The binder covers a patch of Gemella ribosome-binding factor A made up of the N-terminal helix, the neighboring strands and the loops around them. Acidic and basic side chains are scattered over this surface, along with a cluster of hydrophobic ones. The binder is an antibody Fv, and every structure and binding effect described here is a computational prediction rather than a measurement.

Target sequence: MSELRVNRLAEQIKKEITYVLATKVKNHDLGFVTVTEVALTGDYSQAKVFYTVLGGEREKEKTKEAFKKIKGFVKSEVAKKIKIRKFPELIFQYDTTAEYALHIESLIASVSKKENNEE

Starting Fv: VH: EVQLVESGGGLVQPGGSLRLSCAASGFTLSDYDMNWVRQAPGKGLEWVGEIEAKFFGSTTHYAESVKGRFTISRDDSKNSLYLQMNSLKTEDTAVYYCARLHSSRFEILRGRVQRDPWGQGTTVTVSS VL: DIVMTQTPLSLSVTPGQPASISCKSSQSLVDEYGYTYFNWVLQKPGQSPQRLIYEVSNRVSGVPDRFSGSGSGTDFTLKISRVEAEDVGVYYCMQSKDLLTFGQGTKLEIK

This is the structural model for those sequences.
């Protein structure tokens, strides 16, 4: 499969996850989530779903816990719309790239650079 | 660790047939798209064809120069890729490589785009 | 098929001097999301080919920073800031937007 077709699949998954989170999830702790990127692993067994959420550290933690509870439902709903043989496991991860860029602009970073490898 | 090894090359007359093998270790071959690429003596690289990962239905695609004569297949139990070459022409004389040529955005976001696995190549000579 | 055209086809460089290789594609390699499916591949003497650069400008792990890629749409360039003896080989551009195609190759030699 061409890299174009793989990337189009990832964007379609992103679109459908975004729709499900906005319209079908009733978990109050999810918060105001934006899905920033979806990336398939090389063997297509996993889809890494990067997100941000409006608010501080408390909201980030609530959202993280909410994803643990809803990821099975989200996978099931998205799989209904996307016709592939085996729908990948969804791995939700907070997107730190915007925070890292702002941190570098300050040029006085006390935070370990290893924190950026969690993505 | 990740390794691809081609075999089955040799000398064959025009119109003959030959089957190349590519044995994979360190990864499950059916999880990935796999490619055959060839290089004629003193010439550049030419894509021959692919077999898609089992996830995408194991669909095959071929370059126009080999379509109808070459068939790519995979044996999951042996973790091996094959190229069946029929109706060989002198123009098919080349070193044949198998390769896994996919880089995912997941690897990009991790900052770890690794070297593609390629075999060492196996030589096919089509000559009278 | 997407045709990839390289220039020059041969390049002879004094060690320590820069080198530049161009590649043009017969159609745009950019998708609707801004991804550009353009790559550089190096085949060193007696070795199998290896991807050097992916998505125009990104170096594969272990590739020295003296290699840089640039370009957009249909026009792409690979630059080596200071050529070393280990850089000898044949450089191919490759597109991955559709069925894979390669440029003709550029043979880099040391004077």
């Amino acid at each position: 499969m061409s890299e174009l077709r793989v990337n189009r699949l990832a964007e379609q998954i992103k679109k459908e996850i975004t729709y499900v989170l906005a319209t079908k999830v009733k978990n109050h702790d999810l918060g105001f989530v934006t899905v920033t990127e979806v990336a398939l692993t090389g063997d297509y067994s996993q889809a890494k779903v990067f997100y941000t959420v409006l608010g501080g550290e408390r909201e980030k933690e609530k959202t993280k816990e909410a994803f643990k509870k809803i990821k099975g439902f989200v996978k099931s709903e998205v799989a209904k719309k996307i016709k592939i043989r085996k729908f990948p496991e969804l791995i939700f991860q907070y997107d730190t790239t915007a925070e890292y860029a702002l941190h570098i602009e300050s040029l006085i970073a006390s935070v370990s650079k290893k924190e950026n490898n969690e993505e | 660790e990740v390794q691809l090894v081609e075999s089955g090359g040799g000398l064959v007359q025009p119109g003959g047939s030959l089957r190349l093998s590519c044995a994979a270790s360190g990864f499950t071959l059916s999880d990935y798209d796999m490619n055959w690429v060839r290089q004629a003596p003193g010439k550049g690289l030419e894509w021959v064809g692919e077999i898609e990962a089992k996830f995408f239905g194991s669909t095959t695609h071929y370059a126009e120069s080999v379509k109808g004569r070459f068939t790519i297949s995979r044996d999951d139990s042996k973790n091996s890729l094959y190229l069946q070459m029929n109706s060989l022409k002198t123009e098919d004389t080349a070193v044949y490589y198998c390769a896994r040529l996919h880089s995912s955005r997941f690897e990009i976001l991790r900052g770890r785009v690794q070297r593609d696995p390629w075999g060492q190549g196996t030589t096919v000579t089509v000559s009278s | 098929d997407i045709v990839m055209t390289q220039t020059p086809l041969s390049l002879s460089v004094t060690p320590g001097q820069p080198a530049s290789i161009s590649c043009k594609s017969s159609q745009s390699l950019v998708d609707e999301y801004g991804y550009t499916y353009f790559n550089w591949v190096l085949q060193k003497p007696g070795q199998s080919p290896q991807r050097l650069i992916y998505e125009v400008s990104n170096r594969v792990s272990g590739v020295p920073d003296r290699f840089s890629g640039s370009g957009s749409g249909t026009d792409f360039t690979l630059k080596i800031s200071r050529v070393e003896a280990e850089d000898v080989g044949v450089y191919y551009c490759m597109q991955s937007k559709d069925l894979l195609t390669f440029g003709q190759g550029t043979k880099l030699e040391i004077k």

Binder residues carry a VH or VL prefix, and residues without one belong to the target. Numbering runs sequentially along each chain instead of following an antibody scheme. Each variant is built on the baseline, the best design so far, and compared with it.

VH D33H, in CDR-H1, leaves predicted binding essentially unchanged. The aspartate hydrogen-bonds to the backbone of M1, whereas the histidine rests against S2. This looks like an even trade of small contacts at the target's N-terminus, and the starting design remains the baseline.

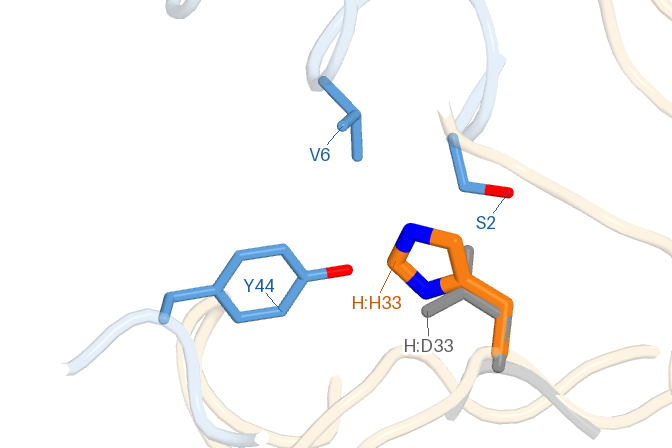
VH D33H near S2, V6 and Y44, with the old binder superposed on the new pose, the old side chain in gray, the new one in orange and target residues in blue. In every panel, a dashed line is a polar contact in that particular model; a bond that most other predictions lack is treated as absent in the text.

VH F106E, in CDR-H3, is predicted to strengthen binding and is carried forward. The phenylalanine lies against A39 and K48 on the strands. Glutamate keeps the contact with K48 and adds a salt bridge to it. A lysine offers both a hydrocarbon stem and a charged tip, and engaging both probably outweighs the backbone hydrogen bonds lost elsewhere, to L40 and E3.

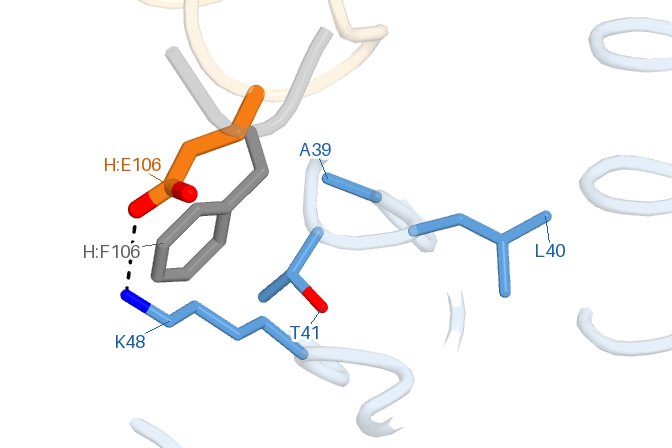
VH F106E with A39, L40, T41 and K48.

On this new baseline, VH D33H again makes no appreciable difference to predicted binding. Here the aspartate only grazes M1 and S2, while the histidine contacts S2 and hydrogen-bonds to Y44. VH E50 and VH E52 also gain hydrogen bonds to S2. The extra contacts bring no evident benefit, and the edit is set aside.

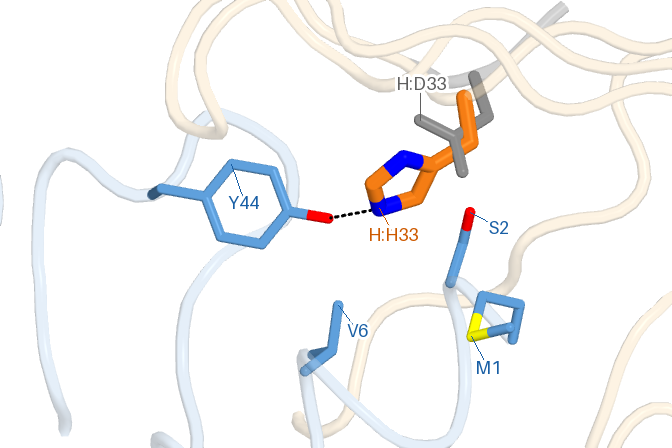
VH D33H with M1, S2, V6 and Y44.

The combination of VH E52D, VL E32Y and VL K97V is computed to be unfavorable and is dropped. In CDR-H2, the shorter acid still reaches the M1 backbone and R5, and in CDR-L3 the valine makes a backbone hydrogen bond to S2. In CDR-L1, however, tyrosine gives up the salt bridge from VL E32 to R8 and finds no stable partner. That loss is the likeliest cause, though none of these edits is tested alone.

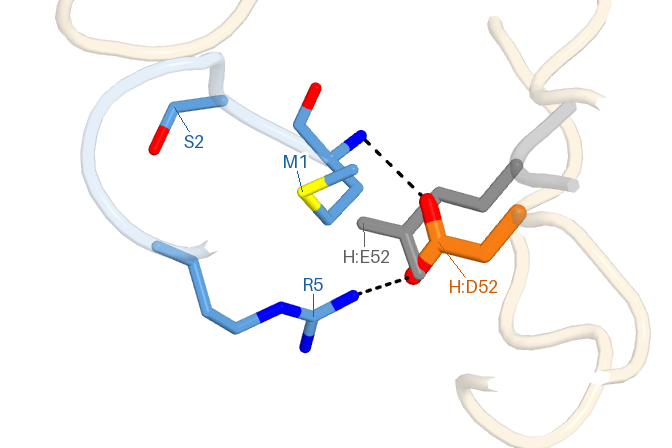
VH E52D with M1, S2 and R5.

With VL Y33K, in CDR-L1, predicted binding is improved, and the lysine joins the baseline. The tyrosine leans on R8 and E11 of the helix. Lysine stays against E11 and forms a salt bridge with it, which apparently more than pays for approaching the like-charged K14 and for losing the hydrogen bond from VL Y35 to E11. As at VH 106, an aromatic ring beside a charged residue gives way to the complementary charge.

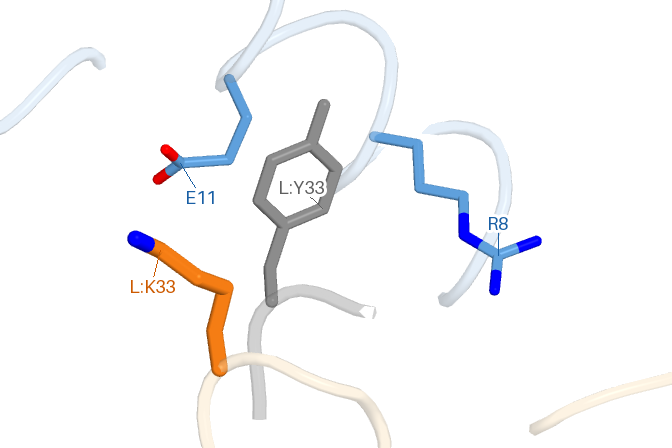
VL Y33K with R8 and E11.

Predicted binding is unchanged by VH K54R, in CDR-H2, so the lysine stays. Either side chain makes only glancing contact with R85. Exchanging one positive group for another at the fringe of the interface gives the target little new to respond to.

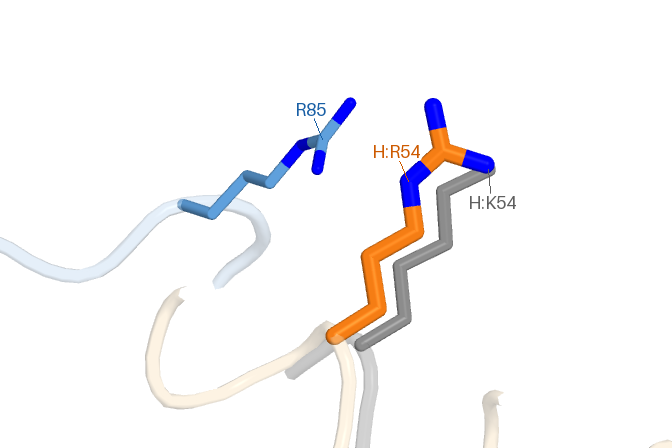
VH K54R beside R85.

VL K33N is predicted to weaken binding and is not kept. Asparagine still touches E11 but, being neutral, cannot form the salt bridge. Hydrogen bonds from VH to the M1 backbone also disappear, so the effect may not be wholly local. Still, lysine outranks both tyrosine and asparagine here, which points to charge as the useful property.

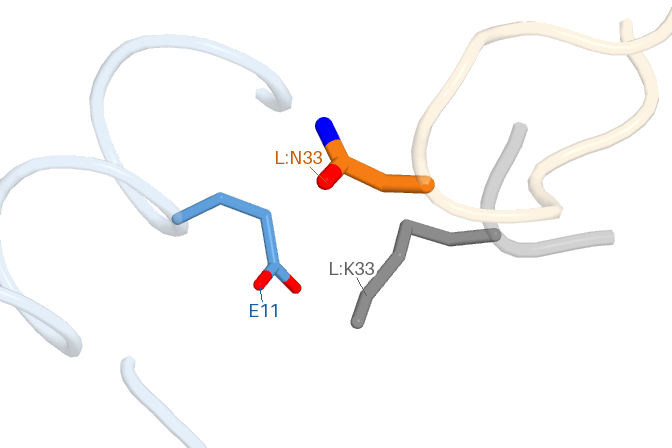
VL K33N beside E11.

VH E106Y reduces predicted binding, and the baseline keeps its glutamate. In the baseline, that residue contacts A39 and T41, pairs its backbone with that of L40 and forms the salt bridge to K48. Tyrosine lies against T41, K48 and F50 but makes neither polar interaction. Both aromatics tried here rank below glutamate, suggesting that ring packing is a poor substitute for the charge pair.

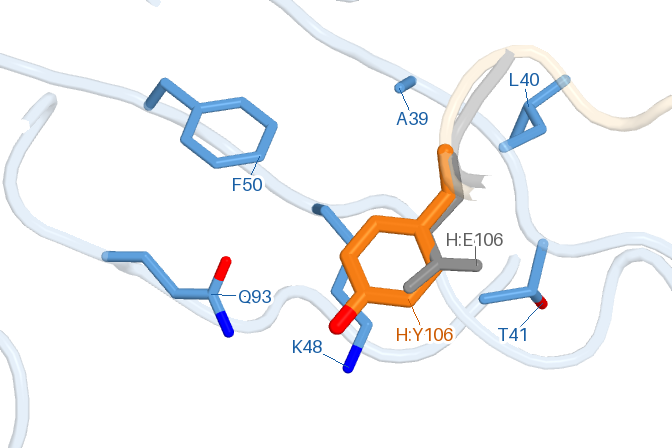
VH E106Y with A39, L40, T41, K48, F50 and Q93.

VH S103I, in CDR-H3, is computed to be favorable and enters the baseline. The serine scarcely reaches E3, whereas the isoleucine hydrogen-bonds to it through its backbone. VH R105 also gains a salt bridge to E37, while VL Y35 loses contacts with N7 and E37. The new side chain has no clear packing partner on the target, so the explanation is uncertain, but a β-branched residue may hold the loop in a more suitable shape.

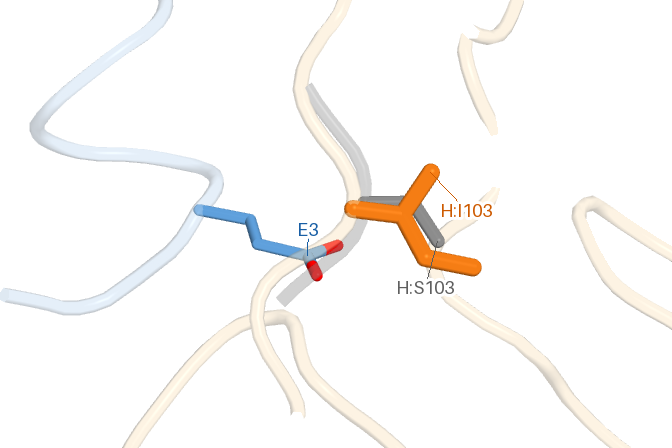
VH S103I beside E3.

With VL S96Y, in CDR-L3, predicted binding is reduced, so the serine is retained. It fits closely against E3, making one hydrogen bond between the backbones and another besides. Tyrosine still touches E3 but loses both bonds, probably because the ring is too bulky to allow the same close approach.

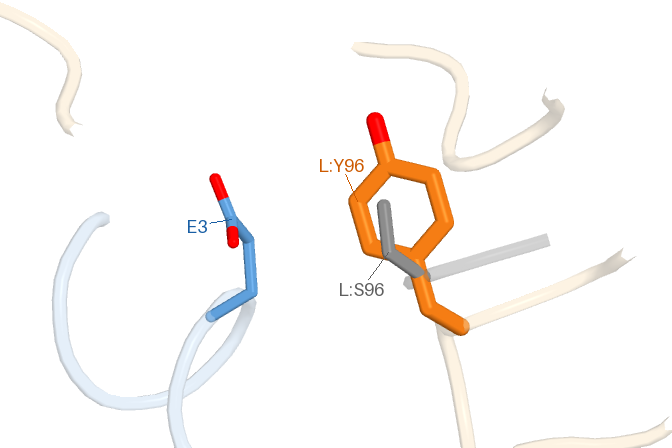
VL S96Y beside E3.

VH S104D, in CDR-H3, is predicted to weaken binding sharply and is discarded. Serine sits against T41, while aspartate only brushes L40, T41 and G42. The disturbance spreads, with VH H102 losing contact with E3 and V6, and VH F55 with P88. A carboxylate is costly to strip of water, and this stretch of the target offers no positive charge in return, which may force the loop to shift.

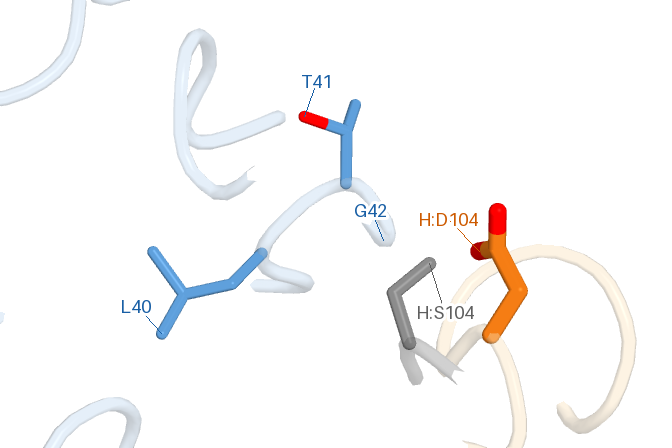
VH S104D with L40, T41 and G42.

Together, VH D31N, VH D33H and VL Y35R improve predicted binding, and all three are carried forward. In CDR-H1, the asparagine keeps the contact with D43 without placing one acid beside another. The histidine packs against M1 and Y44 and hydrogen-bonds to Y44, where the aspartate made little contact. In CDR-L1, arginine replaces a loosely engaged tyrosine, hydrogen-bonding to N7 and forming a salt bridge with E37. Since VH D33H alone is neutral on earlier baselines, the arginine is a plausible contributor, but the gain can be assigned only to the group.

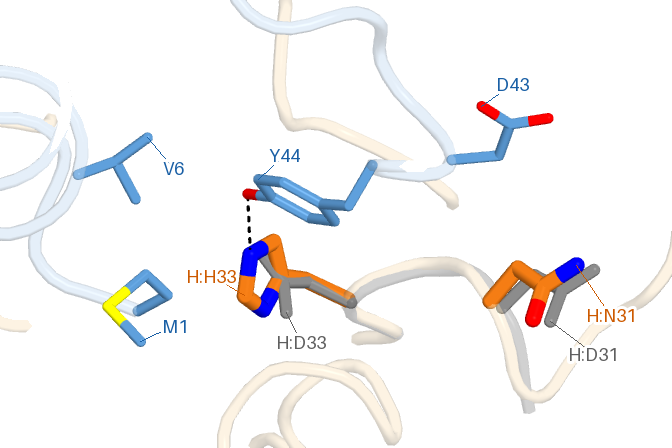
VH D33H and VH D31N with M1, V6, D43 and Y44.

The reversion VH N31D leaves predicted binding about the same, and the asparagine stays. Both residues rest against D43, and the aspartate brings back a like-charge pairing at no clear cost. Removing that charge is therefore unlikely to explain much of the preceding gain.

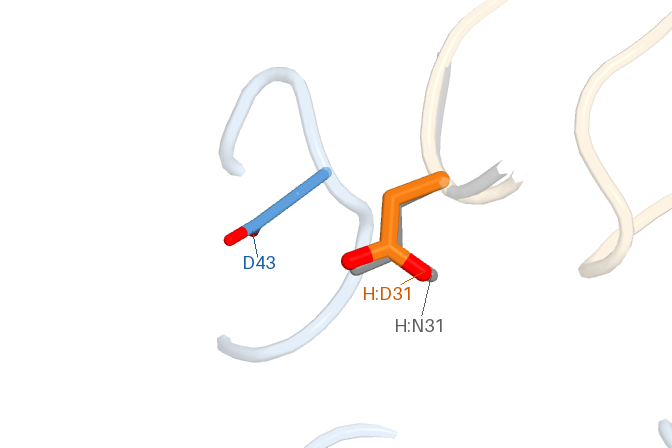
VH N31D beside D43.

VH H33I is computed to be unfavorable and is not adopted. Isoleucine keeps the contact with M1 but loses both the packing and the hydrogen bond with Y44, and the salt bridge from VH E52 to R5 goes too. Histidine and aspartate rank alike on earlier baselines, so the position may simply prefer a polar side chain to a branched hydrophobic one.

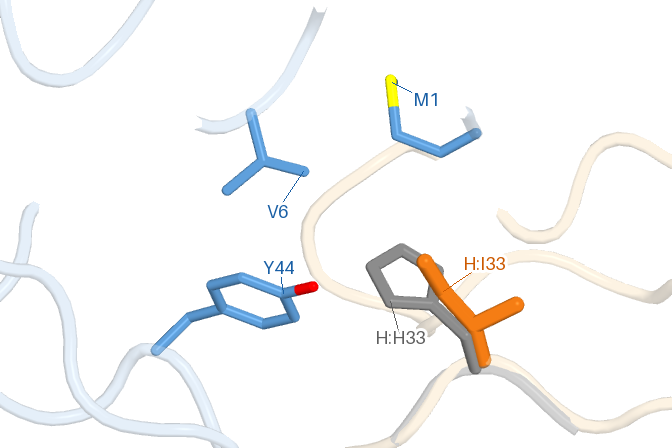
VH H33I with M1, V6 and Y44.

VH L109D, in CDR-H3, has no clear effect on predicted binding, and the leucine remains. The edit gives up packing against F50 and puts a negative charge near E37, whose salt bridges to VH R105 and VL R35 both disappear, as does the hydrogen bond from VL R35 to N7. The contacts do not explain why this is tolerated, which cautions against treating any of them as essential.

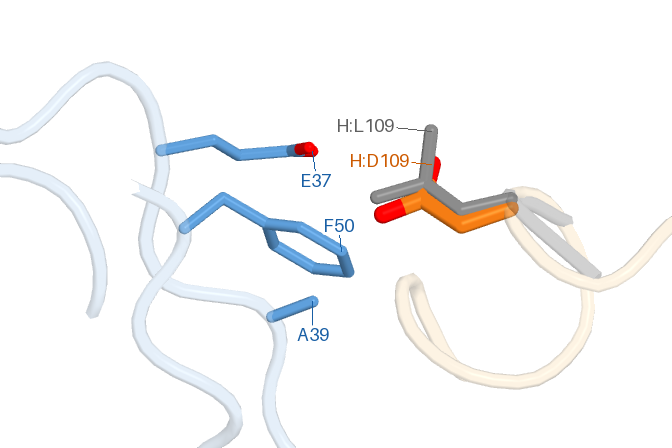
VH L109D with E37, A39 and F50.

The best design overall carries VH D31N, VH D33H, VH S103I, VH F106E, VL Y33K and VL Y35R, and its predicted binding is greatly improved over the start, with a confidently modelled interface.

Its sequence: VH: EVQLVESGGGLVQPGGSLRLSCAASGFTLSNYHMNWVRQAPGKGLEWVGEIEAKFFGSTTHYAESVKGRFTISRDDSKNSLYLQMNSLKTEDTAVYYCARLHISREEILRGRVQRDPWGQGTTVTVSS VL: DIVMTQTPLSLSVTPGQPASISCKSSQSLVDEKGRTYFNWVLQKPGQSPQRLIYEVSNRVSGVPDRFSGSGSGTDFTLKISRVEAEDVGVYYCMQSKDLLTFGQGTKLEIK

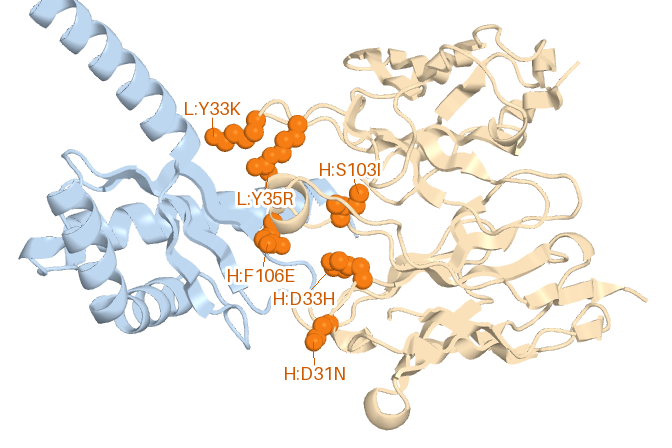
The whole final complex, with the target in pale blue, the binder in pale orange and the side chains that differ from the start as orange spheres.

Against this target, the predictions most clearly favor complementary charge at two sites: glutamate at VH 106 for K48 and lysine at VL 33 for E11. They also favor isoleucine at VH 103 and a polar residue at VH 33, where histidine reaches Y44. An acid at VL 32 facing R8 and an arginine at VL 35 facing N7 and E37 look useful, though that evidence comes from combined edits. The modelled interface also rests on aromatic residues that are never varied, with VH F55 and VH F56 against L9 and Y44, and VL Y37 against E3 and L4.

The predictions favor keeping the small serines at VH 104 and VL 96, where the binder comes close to T41 and E3. They disfavor aspartate at VH 104 most of all, and also a bulky ring at VL 96, isoleucine at VH 33 and neutral replacements for the partners of K48 and E11. VH 31, VH 54 and VH 109 tolerate the substitutions tried, with little predicted gain or loss.